# Nanobody mutants against an ArpU family regulator

The target is an ArpU family phage transcriptional regulator from Sharpea.

Target sequence: MNEKQEIIRIIKQYHQAINYLHYESLCYIPATTHLIKDGPRSQGCYMSHQLEKKMRAERCIQVIEEAKNHIGEEFYFIIEQDFIKHSDKYWYLEYYSKATYYRKKKAAMQAFLAYMSLFLEFYDE

Starting nanobody, numbered sequentially along the chain: QVQLQESGGGLVQPGGSLRLSCAASGFTLKKVLMSWVRQAPGEGREWVSSIFAEAGITYYDDSVKGRFTIARDNVKNTLYLLMDSLKSDDTAVYYCTTLLPNRRTPPIRSVWGQGTQVTVSS

The predicted pose of the binder on its target:
């Protein structure tokens, strides 16, 4: 599996997490009617599984978006444009020469994968 | 207790040098990603440099490449940022930070020090 394909697989999980939370919010029951300041109320096994799915989606988003604090805003921007947003093929020409872009893209991909290697749940499952 | 504590900041003239330290307790520096992030007054946080886990691979923002060096001392469990050829634009509060896995899945634990002030002025 080459580096590009590995990033695509990771970002697919990111998009799935965003879609899950968007759908869940559209079916939202107002939390203000069930607010418990001292902690969540257990409502059985089914509700526990729904909370677990929500927490996993939030963690996925948190891990990927936190990368900018550890690989830098510029490298994260390149990952975002090329893999998250699927920007126009030539988006980089507003910011870089072609040679500079490909050099920085290679470095950004390697840094992103090094960062993501710390979070094994994004691999093999 | 997991803690990061920065030190070594101060006032320095342009072209000068400083060494920042980040003492870690409650975890082993070698096994995690460590990063330096800075924040100038009235601005957002700006990533400076990272050193990755056991391989020790390092990354730098272009604005500091060639002037700053990230390093670690695994015996002292301390992260360093060696800053040379300092400019006024380097004036900021410098933080060391890491991400630690929780024993349970989410959320991941973001750990930050309190910061150390670096001021570069003539």

All structures and binding outcomes here are computational predictions, and none has been measured.

## I108R

The starting nanobody is our first reference, the design against which a mutant is compared. Its CDR3 residue I108 rests against target Q62, V63 and F119. With arginine there, the mutant ranks far lower and is set aside.

The prediction no longer places the nanobody reliably, so there are no new contacts to read. A long, charged side chain probably fits poorly against valine and phenylalanine, which cannot replace the water it would shed.

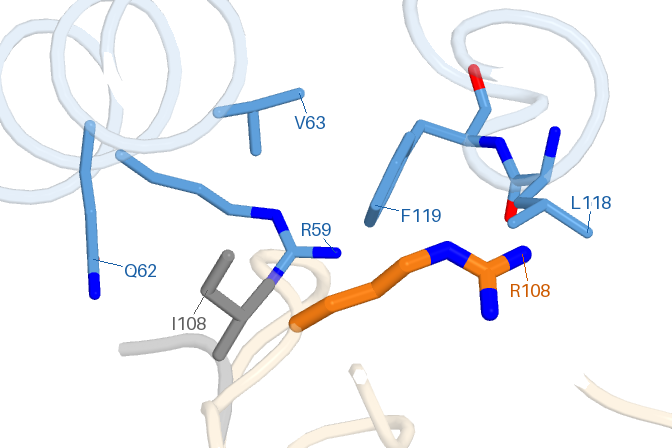
I108R laid onto the reference pose near target Q62, V63 and F119, with the old side chain gray, the new one orange and target residues blue. In every panel, a dashed line is a polar contact in that particular model; the description keeps to bonds found in a majority of the models.

## L33T

In CDR1, L33 contacts target H70, Y115 and L118. Changing it to threonine gives a mutant that ranks far worse, and the reference stays.

No dependable binding arrangement emerges. Threonine shortens the side chain and brings a hydroxyl to a largely nonpolar patch, and this mutant alone cannot separate the two effects.

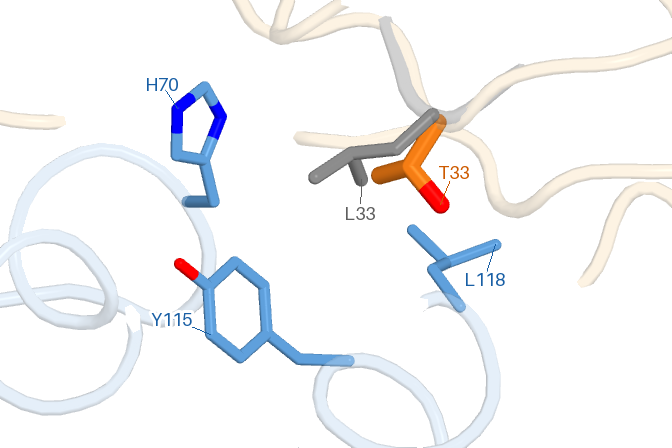
L33T superimposed on the reference pose, with target H70, Y115 and L118.

## S110R

This mutation puts arginine in place of CDR3 residue S110, which only grazes target E66. The mutant ranks far below the reference and is dropped.

A salt bridge to that glutamate might seem plausible, but the modelled complex is too uncertain to interpret. Arginine may crowd the site or disturb the loop: a residue with little contact does not necessarily have room to grow.

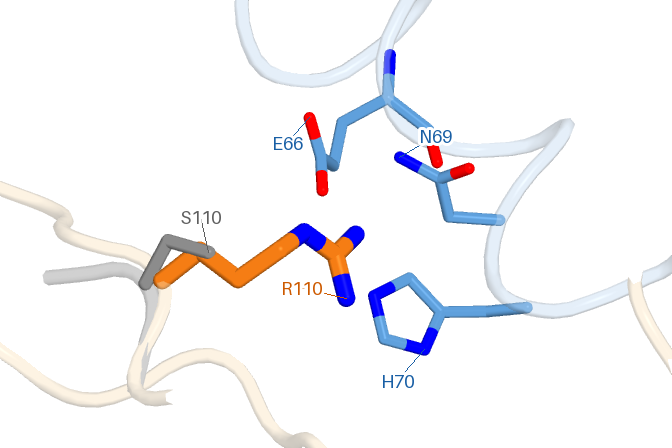
S110R laid onto the reference pose beside target E66, N69 and H70.

## Y59N

Nanobody Y59, in CDR2, lies against target A111. With asparagine in its place, the design ranks much lower, so tyrosine stays.

The nanobody's position on the target becomes uncertain. An alanine on a helix leaves space for a broad ring to lie over it, and a short polar amide is unlikely to cover the same surface.

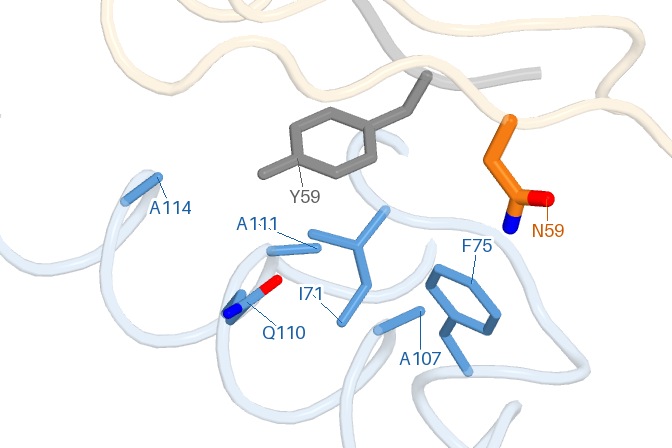
Y59N with nearby target residues, including F75, A111 and A114.

## S35N

The CDR1 residue S35 hydrogen-bonds to target H70 and here becomes asparagine. The result ranks far worse and is not kept.

There is no trustworthy model of the new contacts. Asparagine can also form hydrogen bonds, but its polar atoms sit farther from the backbone, so the likely problem is size and geometry.

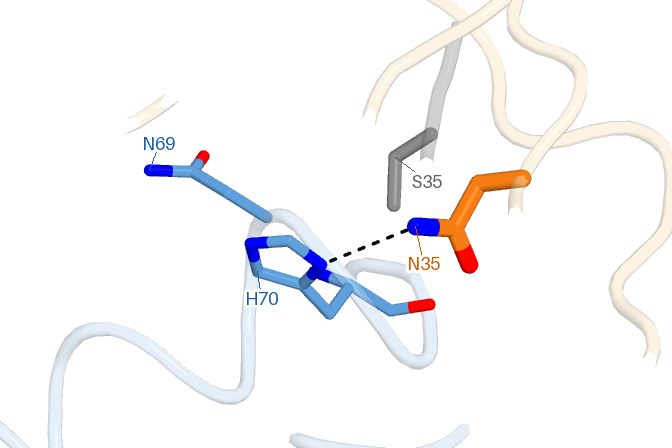
S35N beside target N69 and H70.

## L99H

Histidine replaces CDR3 residue L99, which touches target E66, H70, Y115 and F119. This mutant ranks far lower, leaving the reference unchanged.

The prediction fails to settle on a convincing complex. A flat, polar imidazole probably cannot reproduce the fit of leucine among the target's rings.

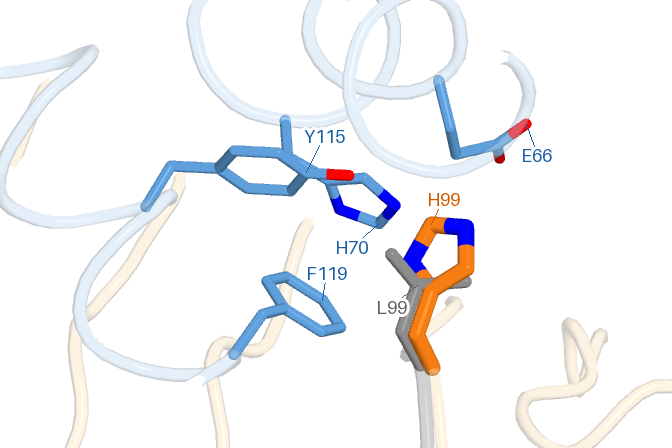
L99H overlaid on the reference pose, with target E66, H70, Y115 and F119.

## P106G

Further along CDR3, P106 makes only glancing contact with target M55. The glycine mutant ranks far higher and becomes the reference.

The backbone of G106 now hydrogen-bonds to target R59. Proline restricts backbone angles, whereas glycine permits an unusually wide range, so the loop may now be free to adopt a shape that suits the target helix. Removing a side chain can thus add an interaction.

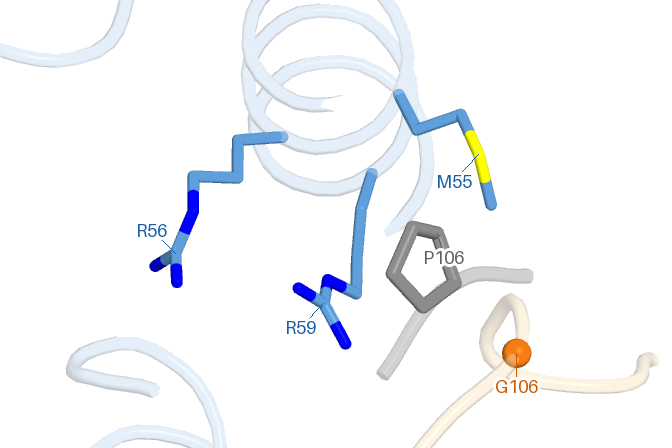
P106G with target M55, R56 and R59.

## L33V

On the P106G background, valine replaces L33, the CDR1 contact with target H70, Y115 and L118. The mutant ranks better, and L33V is carried forward.

V33 keeps target H70 and L118 but loses Y115 in this model, and nanobody W47 loses a contact with target N69. These changes do not explain the gain. Valine and threonine are nearly the same shape, which suggests that polarity was the trouble with L33T, although that mutant had a different background.

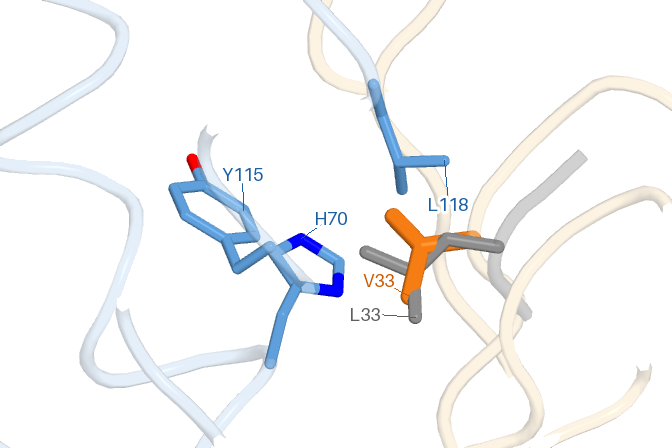
L33V next to target H70, Y115 and L118.

## F52Y

In CDR2, F52 sits against target A114 and Y115, and tyrosine adds a hydroxyl to its ring. The mutant ranks worse than the reference, so phenylalanine is retained.

Y52 preserves both contacts and gains a hydrogen bond to the backbone of target H70. That bond may not repay the cost of taking the hydroxyl out of water. An extra hydrogen bond does not guarantee stronger predicted binding.

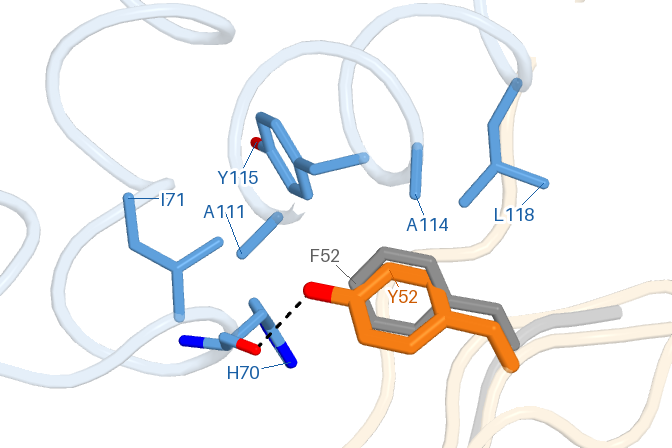
F52Y among target residues including H70, A114 and Y115.

## T97S

At the base of CDR3, T97 just brushes target H70. Serine, which lacks one methyl group, ranks about the same, and the reference keeps threonine.

S97 has the same marginal contact, so the methyl appears to contribute little.

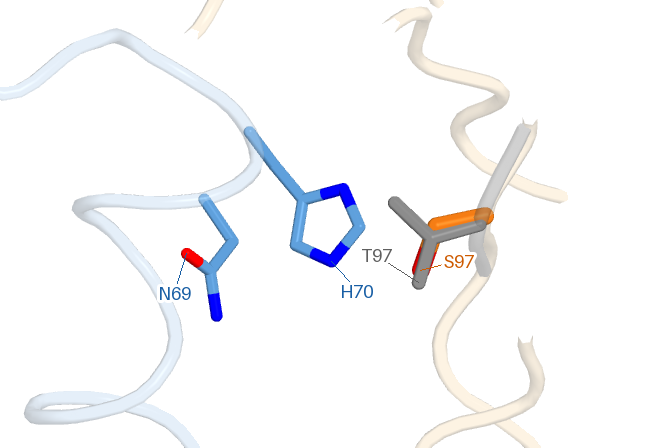
T97S near target N69 and H70.

## S50N

Asparagine is substituted for S50, a CDR2 residue that hydrogen-bonds to the backbone of target H70. This design ranks lower and is not adopted.

N50 still bonds to that backbone, and nanobody Y59 gains contact with target F75, so the contacts offer no clear cause. One possibility is that the larger amide strains the fit of its neighbors.

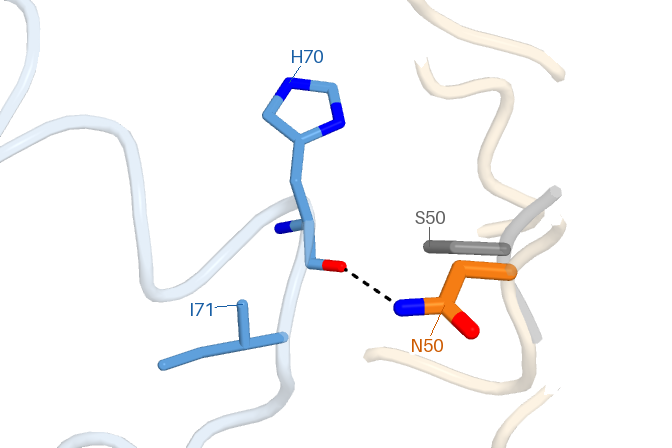
S50N alongside target H70 and I71.

## P107D

CDR3 residue P107, in light contact with target Q62, is changed to aspartate. The mutant ranks higher, and P107D joins L33V/P106G in the reference.

D107 itself only skims target M55 and F122, but its surroundings shift. Nanobody R103 gains a salt bridge with target E121 and a contact with F122, while target V63 trades contact with nanobody I108 for L99. The benefit is probably indirect, through a rearranged loop that positions other side chains more favorably.

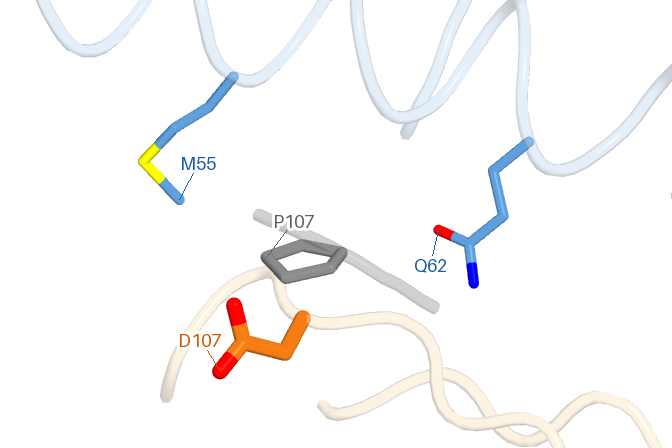
P107D with target M55 and Q62.

## L99V

In the current reference, CDR3 residue L99 meets target V63, E66 and F119. Shortened to valine, it gives a mutant that ranks worse, and leucine stays.

V99 retains target E66 and F119 but no longer reaches V63. Nanobody I108 picks up that contact, while R103 loses its packing against target F122. Together with L99H, this suggests that the position needs both the reach and the nonpolar character of leucine.

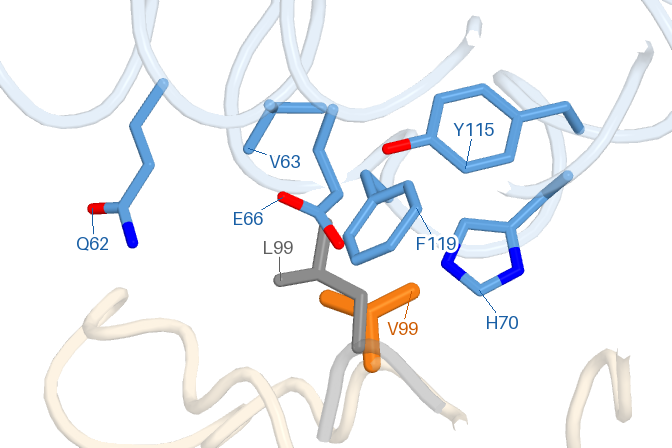
L99V amid target residues including V63, E66 and F119.

## R109S

Serine replaces R109, a CDR3 residue that scarcely reaches target Q62. The mutant ranks roughly level with the reference, which is kept.

S109 makes no consistent contact with the target. Neither the length nor the charge of arginine seems important here.

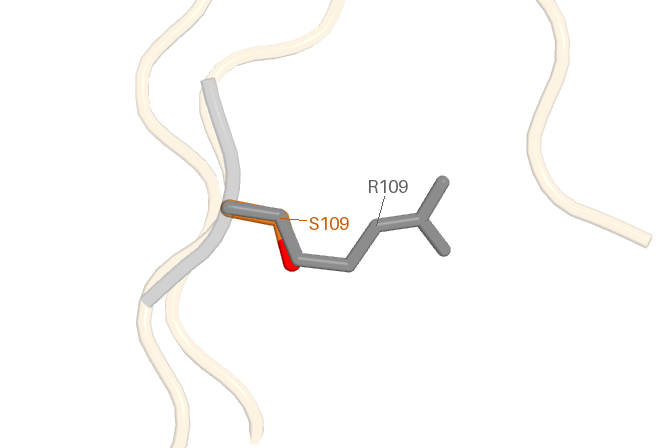
R109S, with no target residue close enough to be drawn.

## Y59S

Nanobody Y59, the CDR2 ring over target A111, now becomes serine. The design ranks lower, and the mutation is discarded.

S59 has only a faint contact with target F75, and nanobody I108 loses its contact with target F119. Both small polar replacements at this position fare worse than tyrosine, consistent with a need for the ring's broad surface.

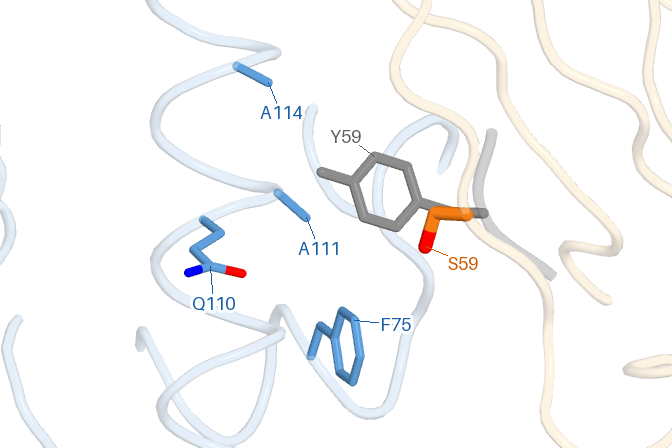
Y59S with target F75, Q110, A111 and A114.

## The final design: L33V/P106G/P107D

The best design overall carries L33V/P106G/P107D. It ranks far higher than the start, and its interface is predicted with confidence.

Final sequence: QVQLQESGGGLVQPGGSLRLSCAASGFTLKKVVMSWVRQAPGEGREWVSSIFAEAGITYYDDSVKGRFTIARDNVKNTLYLLMDSLKSDDTAVYYCTTLLPNRRTGDIRSVWGQGTQVTVSS

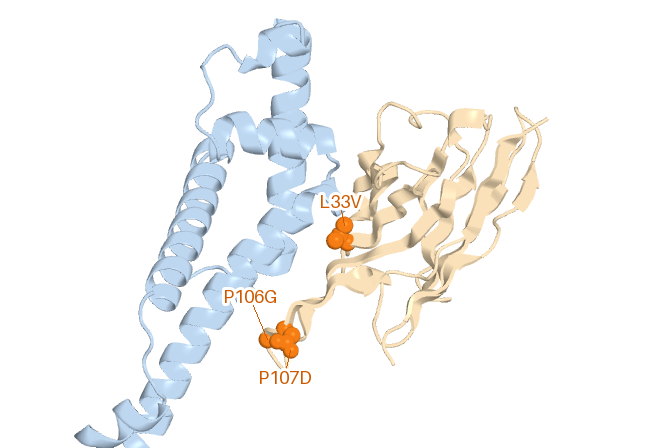
The whole final complex, with the target pale blue, the nanobody pale orange and the side chains changed by L33V/P106G/P107D as orange spheres.

## What this target wants from a binder

The predictions favor a close fit around target H70, on a mostly helical site. Nanobody S35 hydrogen-bonds to that histidine and to the backbone of target N69, and nanobody S50 bonds to the histidine's backbone. Serine is preferred to the larger asparagine at both positions. Framework W47 covers target H70 through G72, and framework D62 forms a salt bridge with target K104, though no mutant tests either.

Along the target helix from A111 to L118, the models favor nonpolar surface from the nanobody: compact valine at 33, phenylalanine without an added hydroxyl at 52, and the tyrosine ring at 59. Around target F119, they favor aliphatic CDR3 side chains, with leucine at 99 long enough to reach target V63 and isoleucine at 108.

In the rest of CDR3, the predictions prefer glycine at 106 and aspartate at 107 to proline. That loop offers a backbone hydrogen bond to target R59 and pairs its R103 with target E121. Nanobody positions 97 and 109 tolerate serine.

The changes to avoid, by these predictions, are polar or charged replacements at nanobody positions 33, 99 and 108, a shorter side chain at 99, loss of the ring at 59, and extra bulk at serines 35, 50 and 110.